# A minibinder against a DUF4307 domain-containing protein

The target was a DUF4307 domain-containing protein from Actinomycetota.

Target sequence: MVKNAPMKRNSVLPVKPWRARIAILLLAIIGTGWLGWSAWFHSRPALTIQEIAFTITSESSTELRYEVTRREPDRPIICVLRALDSSAAVVGEVRETIPGETGKAASSTAARRTIIATLGRAAFVKVDRCWVTR

Starting binder sequence: SAERLRRLREKRAELREILRTLNGAIHYNNRRFAELTEELRRAEDRDPELARVLRAGIQETEQNIRQLDAAADQFWDRSVAVLEEIKRLEA

The predicted pose of the binder on its target:
């Protein structure tokens, strides 16, 4: 035997109290502001890398031109550059240090041109990772 | 001056776009070189006329890469000079 429980009618357009509308609006503003502020902090990287161009100059040599922008320009950076062959195997690797720059206020862009020696012809080059030291 | 700084930033953006285009062309020629080299390896002992055509194509591709790299060097040097002037004006 199935008995329908008495259904409470959803309140259809009661006089909404002014306080409830204000409270909902304030919570939405606070929640949106908190979410936006949190996303803004988590989305601002300390370090941005732009690979500009690379050239495979010979069977054993590759050149990479890249730029690094750092949030703290006075902090040194270490970058690992890798040259890969057509099967994605690493055929060359360079670790280089980019020194800190003084006199910058917000961010600093350093332009780099680096030669990577390889054990065979590379097919492409990338900046594998960079990180701030000290 | 704010106007000079703005103009220099626009010039740097233009140079970076040129370098992006050159990099795409270099990347295409590197892939083409790899393709032609593999085809040559397969054909070298079996089809002398095809091998001759493939070697010419490889040589042309290498020449393209050298010319594109020389152009990329020139635009890179200009881009770095513009960046250094921007840094000087911001200091």
């Amino acid at each position: 035997m199935v008995k329908n429980a008495p259904m409470k009618r959803n309140s259809v357009l009661p006089v909404k109290p002014w306080r409830a509308r204000i409270a909902i609006l304030l919570l939405a503003i606070i929640g949106t502001g908190w979410l936006g502020w949190s996303a803004w902090f988590h989305s601002r990287p300390a370090l941005t890398i732009q690979e500009i161009a690379f050239t495979i100059t010979s069977e054993s040599s590759t050149e990479l031109r890249y730029e690094v922008t750092r949030r703290e320009p006075d902090r040194p950076i270490i970058c690992v550059l890798r040259a890969l062959d057509s099967s994605a195997a690493v055929v060359g690797e360079v670790r280089e240090t980019i020194p800190g720059e003084t006199g910058k206020a917000a961010s600093s862009t350093a332009a780099r041109r680096t030669i990577i020696a390889t054990l065979g012809r590379a097919a492409f080059v990338k900046v594998d990772r960079c990180w701030v030291t000290r | 001056s704010a106007e000079r700084l703005r103009r220099l930033r626009e010039k740097r953006a233009e140079l970076r776009e040129i370098l992006r285009t050159l990099n795409g062309a270099i990347h295409y020629n590197n892939r083409r070189f790899a393709e032609l080299t593999e085809e040559l390896r397969r054909a070298e002992d079996r089809d002398p006329e095809l091998a001759r055509v493939l070697r010419a194509g490889i040589q042309e591709t290498e020449q393209n890469i050298r010319q594109l790299d020389a152009a990329a060097d020139q635009f890179w040097d200009r881009s770095v000079a513009v960046l250094e002037e921007i840094k000087r004006l911001e200091a």

Nothing was measured in the lab, so every structure and every effect on binding described here is a computed prediction.

## Mutant 1: L19->Y and V80->F

With L19->Y and V80->F, predicted affinity decreased relative to the starting design, which served as the first reference. Binder L19, on helix 1, had packed against target I52, while V80, on helix 2, had only grazed target A111. The mutant could not be placed on the target with confidence, so there were no new contacts to inspect. Two aromatic rings may have been too bulky for the space the aliphatic side chains had occupied, but their effects could not be separated. Neither substitution was kept.

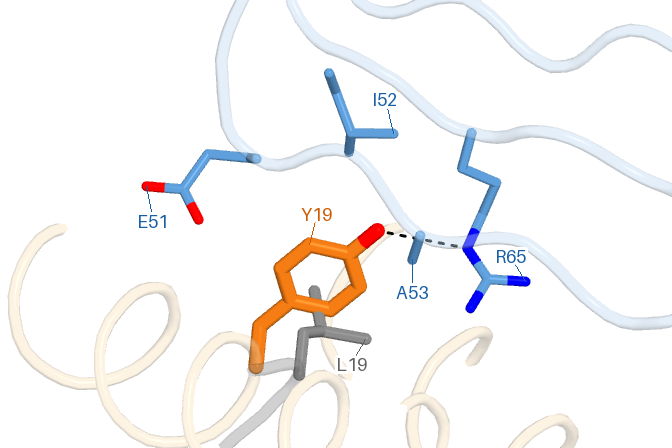
Binder L19->Y, with the old side chain in gray, the new one in orange, and target E51, I52, A53 and R65 in blue. In every panel, a dashed line is a polar contact in that particular model; some don't hold up in repeat predictions, and the text doesn't count them.

## Mutant 2: H27->Y

Placed in the reference, H27->Y appeared favorable to predicted binding. The histidine on helix 1 had rested against target F54 alone, whereas the tyrosine reached both F54 and F124. Binder I26 also came into contact with target F54. The larger ring probably made better use of this aromatic patch.

On helix 2, binder D69 lost its hydrogen bond to target T55 and its salt bridge to target R65, but it also escaped the nearby negative charge of target E63. This mutant became the reference.

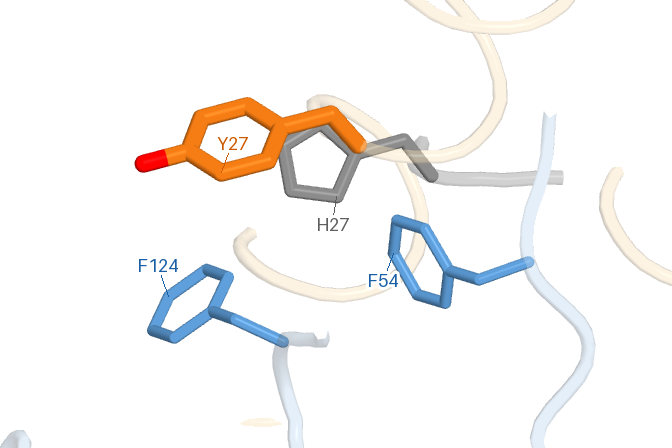
Binder H27->Y beside target F54 and F124.

## Mutant 3: R16->S and Y27->L

Were the binder to take on R16->S and Y27->L, the prediction was for a loss of binding. Binder R16 had made a hydrogen bond to target Q50 and a salt bridge to target E67, and the short serine made no lasting contact in their place. Leucine at binder position 27 still met target F54 but no longer reached F124. Each substitution removed an interaction, so either or both could have been responsible. The reference was unchanged.

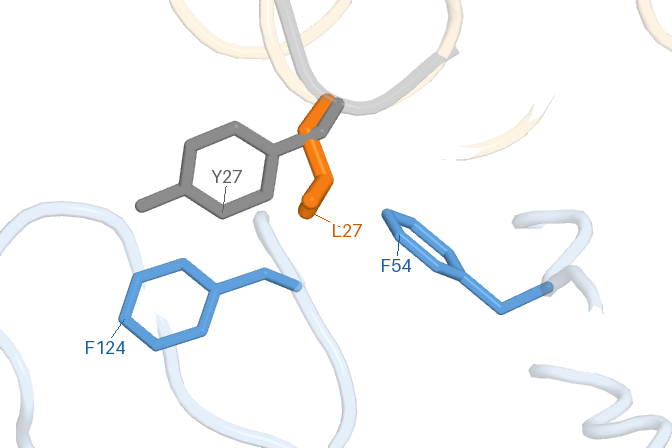
Binder Y27->L beside target F54 and F124.

## Mutant 4: K87->M

When K87->M was evaluated, it hurt predicted binding. Near the end of helix 2, the lysine had lain against target S107 and donated a hydrogen bond to the backbone of target T109. Methionine packed against T109 without that bond, and binder W76 lost its contact with target R112. Methionine has much of lysine's reach but no donor at its tip, which suggested that the polar contact was worth more here than a nonpolar one. K87 was retained.

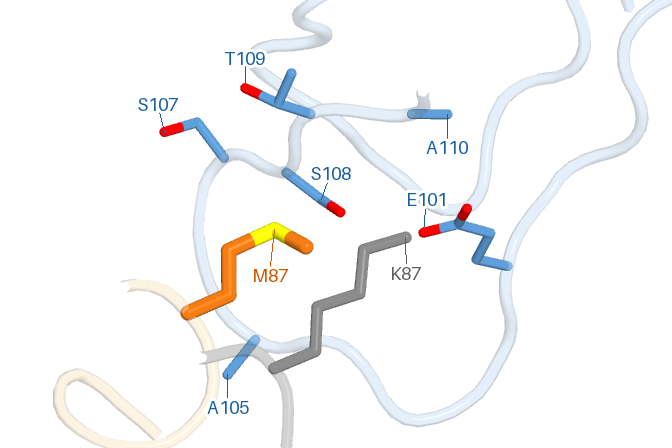
Binder K87->M with nearby target residues, including E101, S107 and T109.

## Mutant 5: R31->E and T61->I

The modelled affinity of the mutant carrying R31->E and T61->I fell sharply. Neither binder position held a persistent contact with the target before or after, and the only loss was the contact between binder W76 and target R112. The contacts did not explain so large a drop. The charge reversal or an effect on the binder's own helices might have contributed, but that remained conjecture. Both substitutions were discarded.

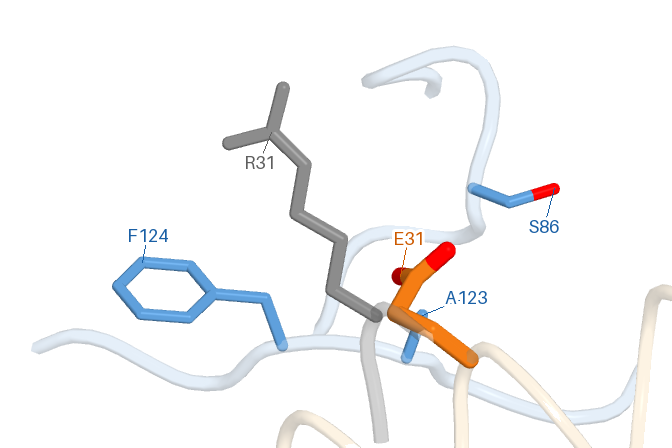
Binder R31->E near target S86, A123 and F124.

## Mutant 6: R12->K and L83->I

Together, R12->K and L83->I appeared strongly unfavorable to computed binding. Binder R12 had formed a salt bridge with target E67, whereas the lysine lay against target T109 instead. Isoleucine at binder position 83 kept the leucine's contact with T109 and added one with E67. Elsewhere, binder W76 picked up target Y66, and binder D77 lost its salt bridge to target R113.

Both substitutions were chemically conservative, yet the new packing apparently did not make up for the broken ion pairs. Lysine's shorter reach and isoleucine's branching close to the backbone were both plausible causes. The pair was not carried forward.

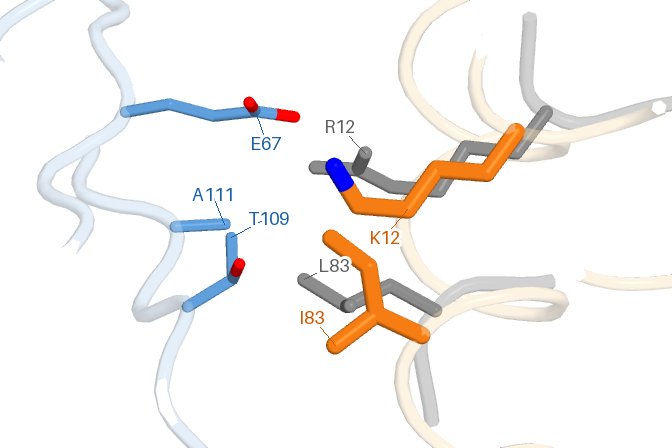
Binder R12->K and L83->I with target E67, T109 and A111.

## Mutant 7: R31->T and L83->K

Giving the binder R31->T and L83->K was predicted to cause a large loss of binding. Binder R31 had no regular partner on the target, while L83 had packed against target T109. No reliable arrangement of the complex emerged for the mutant. Placing a charge at a nonpolar contact could well have been costly, although the threonine, which is less suited to a helix than arginine, could not be excluded. The reference stayed as it was.

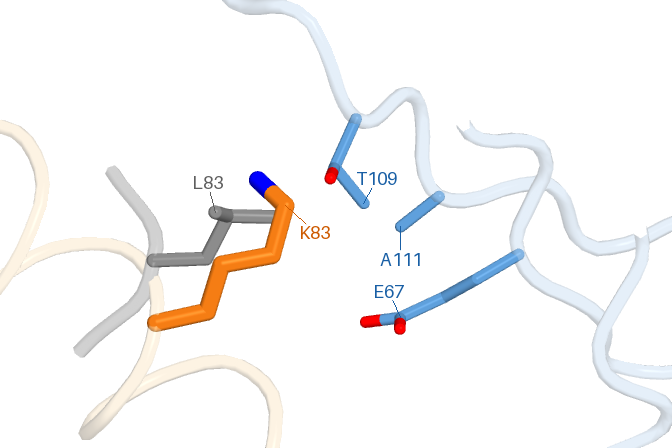
Binder L83->K with target E67, T109 and A111.

## Mutant 8: Y27->H and K87->E

Evaluated as a pair, Y27->H and K87->E neither helped nor hurt predicted binding appreciably. The restored histidine only brushed target F54 and did not reach F124, while binder I26 and N23 lost contact with target F54 and I52, respectively. Binder D69 regained its polar interactions with target T55 and R65, along with its proximity to E63.

Glutamate at binder position 87 packed against target S108 rather than S107 and kept a hydrogen bond to the T109 backbone, despite sitting near the like charge of target E101. A positive charge therefore seemed dispensable there, at least in this combination. Gains and losses may have cancelled, but K87->E was not tested alone. The reference kept Y27 and K87.

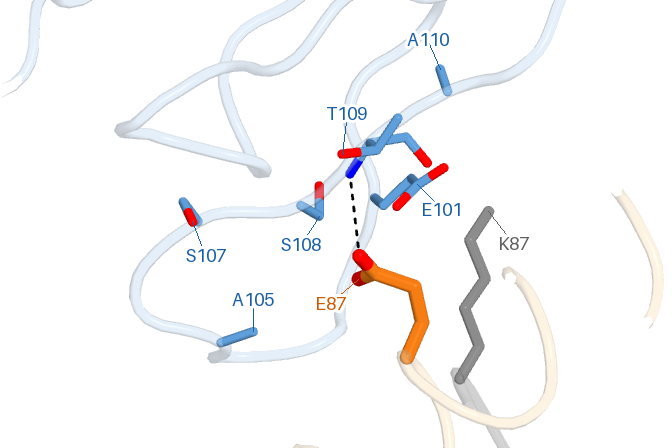
Binder K87->E with nearby target residues, including E101, S107, S108 and T109.

## Mutant 9: W76->Y

The W76->Y mutant's predicted affinity for the target decreased. From helix 2, the tryptophan had spread across target I52, R65, E67, A111 and R112. Tyrosine still packed against I52 and R65, reached R113 and formed a hydrogen bond to the R112 backbone, but it gave up E67 and A111. The broad indole probably covered these strand residues, including the aliphatic parts of the charged ones, in a way that a smaller ring with a hydrogen bond could not match. W76 stayed.

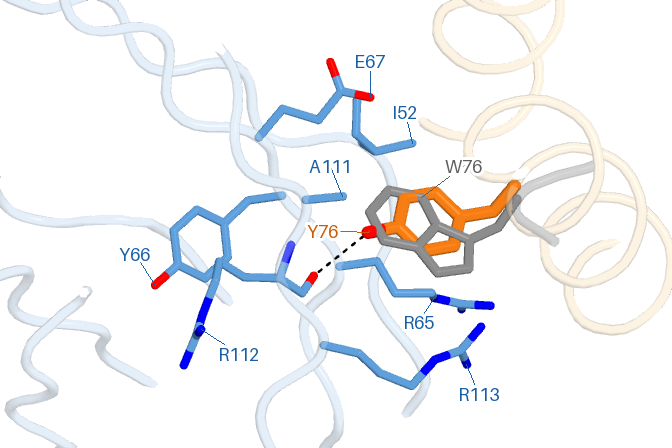
Binder W76->Y among target I52, R65, Y66, E67, A111, R112 and R113.

## Mutant 10: L83->V

On its own in the reference, L83->V seemed highly unfavorable to modelled binding. The leucine had contacted target T109, and with valine the binder's position on the target became uncertain. Valine is shorter, branches at the beta carbon and is less comfortable in a helix, so both reach and local geometry may have suffered. This single substitution made it more plausible that binder position 83 had contributed to the losses in mutants 6 and 7. Leucine was retained.

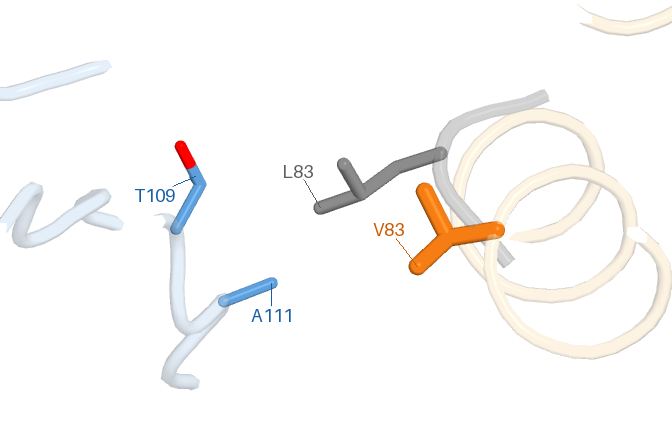
Binder L83->V beside target T109 and A111.

## Mutant 11: R31->M and F33->Y

Were the binder to adopt R31->M and F33->Y, the expected result was a large improvement in binding. Where binder R31 had found no consistent partner, methionine packed against target S86 and F124, the latter already touched by binder Y27. Tyrosine at binder position 33 lay against target R121, just as phenylalanine had.

A flexible, nonpolar methionine suits an aromatic neighbor, and neither glutamate nor threonine had shown such contacts. Extension of the hydrophobic patch was thus an attractive explanation, but neither substitution was tested alone, and the credit belonged to the pair. The mutant became the reference, now carrying Y27, M31 and Y33.

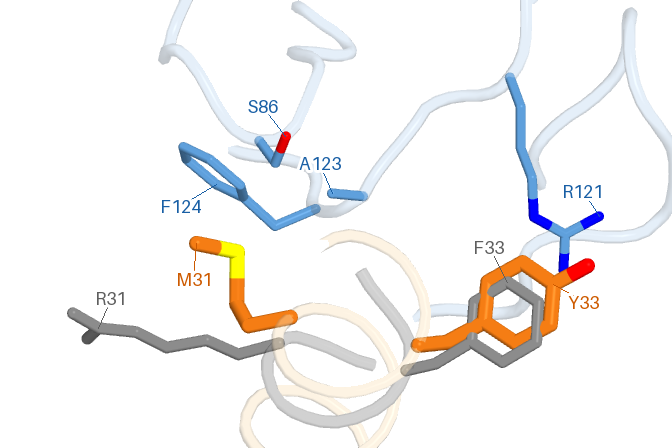
Binder R31->M and F33->Y with target S86, R121, A123 and F124.

## Mutant 12: R52->A and R78->K

R52->A and R78->K were assessed together and made no clear difference to predicted binding. Neither of these helix 2 positions engaged the target consistently, with either the old or the new side chain. A contact appeared between the binder's terminal A91 and target K104, but it brought no evident benefit. The substitutions were not adopted.

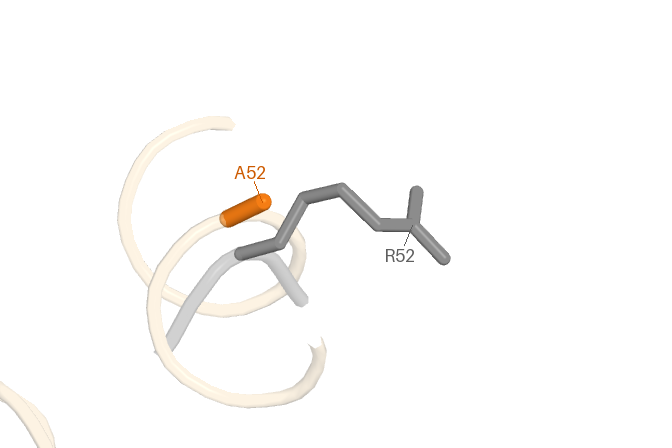
Binder R52->A, with no target residue close enough to be drawn.

## Mutant 13: R52->A

With R52->A alone, predicted affinity was maintained. Neither arginine nor alanine at this binder position made a lasting contact with the target. The result also argued against two large, opposing effects having cancelled in the previous mutant. The reference was left unchanged.

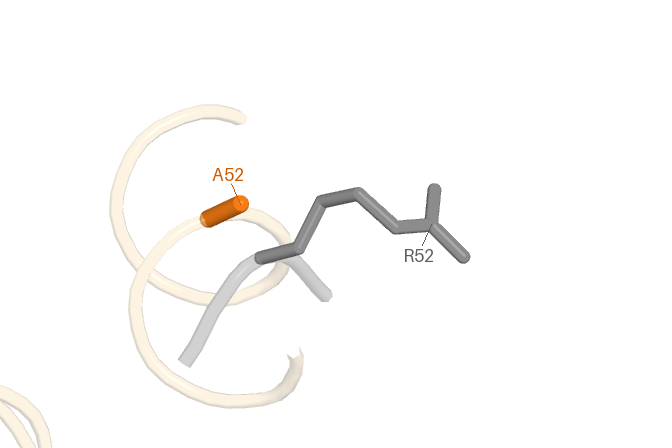
Binder R52->A, without any target residue near enough to show.

## Mutant 14: L15->Y and Q59->A

In the reference, L15->Y and Q59->A seemed inconsequential for computed binding. Neither binder position had a stable target contact before or after. Binder R16 gained some packing against target I52, while M31 lost its contact with target F124. That loss carried no obvious net penalty, which cautioned against attributing the gain in mutant 11 to this one contact. Neither substitution was kept.

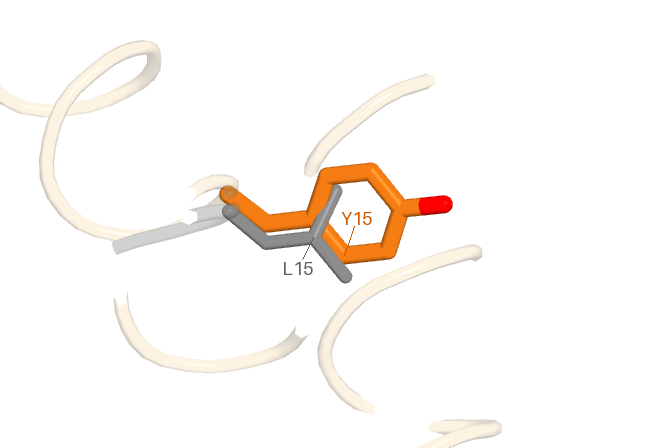
Binder L15->Y, with no target residue within drawing range.

## Mutant 15: R16->L and Y27->H

Introducing R16->L and Y27->H was expected to bring a severe loss of binding. Leucine at binder position 16 packed against target I52 but could not replace the arginine's hydrogen bond to Q50 or its salt bridge to E67. The histidine only skimmed target F54, and the surrounding patch loosened: binder I26 left F54, and M31 left target S86 and F124. Binder D69 returned to its earlier arrangement near target T55, E63 and R65.

As in mutant 3, a polar anchor and aromatic packing had been disturbed together, so their shares of the loss were unknown. The reference retained R16 and Y27.

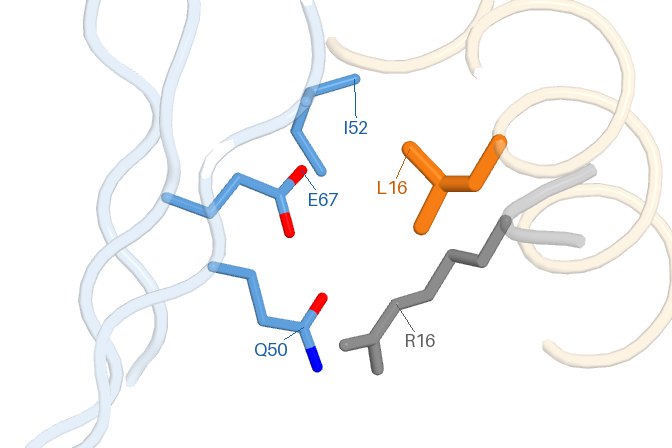
Binder R16->L with target Q50, I52 and E67.

## Mutant 16: D73->A

On evaluation, D73->A left modelled binding about where it had been. The binder's aspartate had formed salt bridges with target R65 and R113, whereas alanine made only a glancing contact with R65. Ion pairs at a protein surface often contribute little once the cost of displacing water is paid, and alanine's preference for helices may also have compensated. With no gain to carry forward, D73 remained.

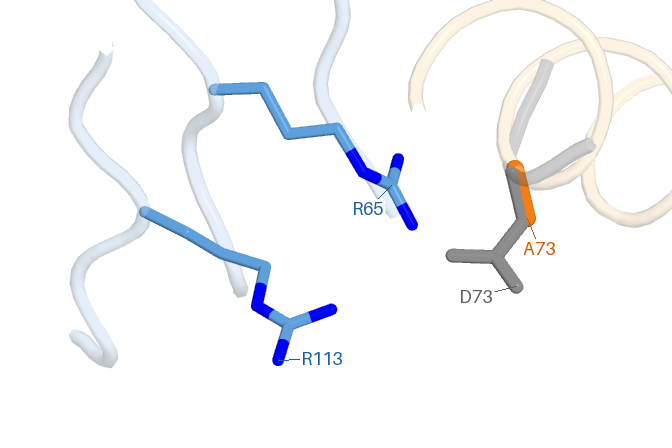
Binder D73->A beside target R65 and R113.

## Mutant 17: R12->D

The R12->D mutant's computed affinity dropped steeply. The arginine's salt bridge to target E67 disappeared, and aspartate found no partner. Binder K87 exchanged its hydrogen bond to the target T109 backbone for a salt bridge with target E101. Binder S79 gained a hydrogen bond to target E67, and binder N30 met target F54, but these additions evidently did not compensate.

The bridge to E67 had also been lost with lysine in mutant 6. This suggested that binder position 12 depended on arginine's reach and geometry as well as its charge. The substitution was rejected.

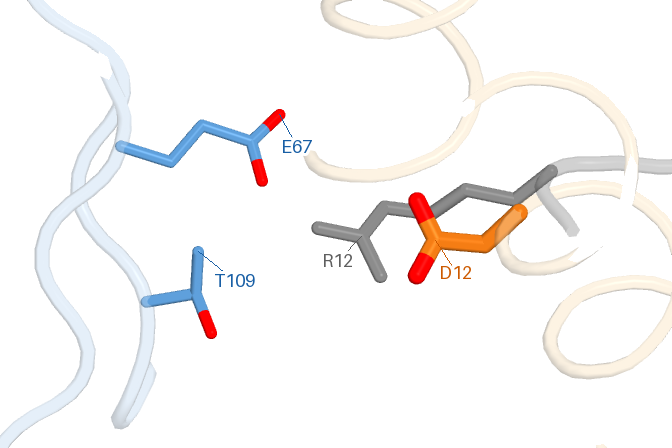
Binder R12->D near target E67 and T109.

## Mutant 18: D69->A

Placed in the reference, D69->A appeared very unfavorable to predicted binding. In this background the aspartate had simply packed against target T55, which alanine scarcely reached. Binder N23 lost target I52 and binder M31 lost target F124, while binder N30 gained a hydrogen bond to the backbone of target A123.

The modest local change did not readily explain the size of the effect, although the altered contacts on helix 1 hinted that the whole binder had shifted. D69 was kept.

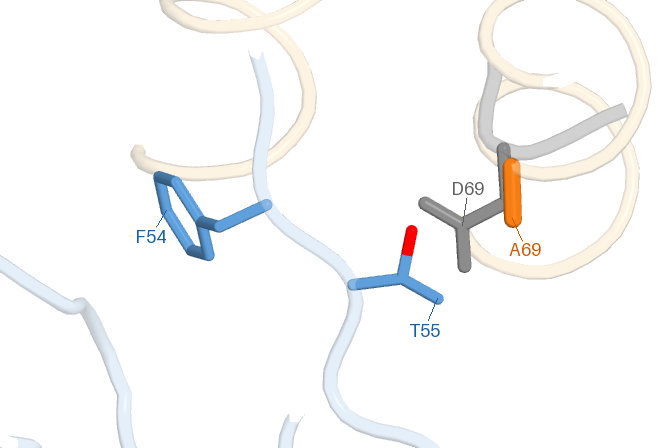
Binder D69->A beside target F54 and T55.

## The final design and what the target favored

The best design was mutant 11, which carried H27->Y, R31->M and F33->Y. It was predicted to bind far better than the starting design, and its interface was modelled with confidence.

Final binder sequence: SAERLRRLREKRAELREILRTLNGAIYYNNMRYAELTEELRRAEDRDPELARVLRAGIQETEQNIRQLDAAADQFWDRSVAVLEEIKRLEA

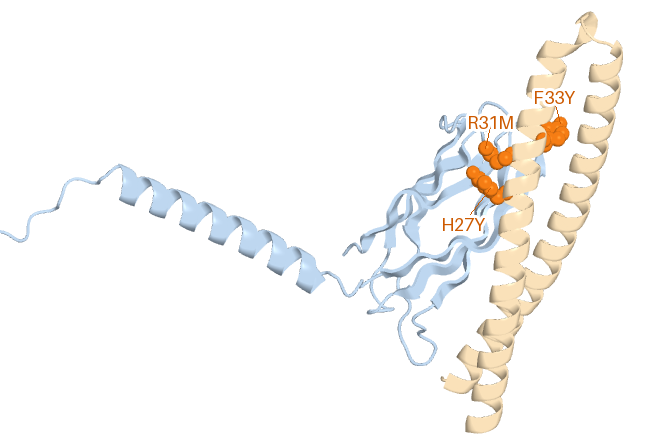
The whole final complex, with the target in pale blue, the binder in pale orange and the side chains that differ from the start as orange spheres.

On helix 1, the predictions favored aromatic and nonpolar coverage of target F54 and F124. Tyrosine at binder position 27 spanned both rings, with I26 alongside on F54. Binder M31 and Y33, favored as a pair, met target S86 and F124, and target R121, respectively. Earlier in the helix, the preferred design kept L19 against target I52 and arginines at positions 12 and 16 against target E67. The case for R12 was the most direct, since R16 and L19 were changed only alongside other residues.

On helix 2, the predictions favored a broad tryptophan at position 76 across the target's strands, leucine at 83 against target T109, and aspartate at 69 beside target T55. Binder position 87 seemed to need a polar side chain able to hydrogen bond to the T109 backbone. Binder positions 15, 52, 59 and 78 tolerated the substitutions tried, as did 73 despite its salt bridges.

The predictions argued against reversing the binder's charge at 12, shrinking the side chains at 69, 76 or 83, and removing the polar tip at 87. With less certainty, because the substitutions came in pairs, they also disfavored aromatic bulk at 19 and 80, loss of the arginine at 16, glutamate or threonine at 31, and even the conservative lysine at 12 and isoleucine at 83.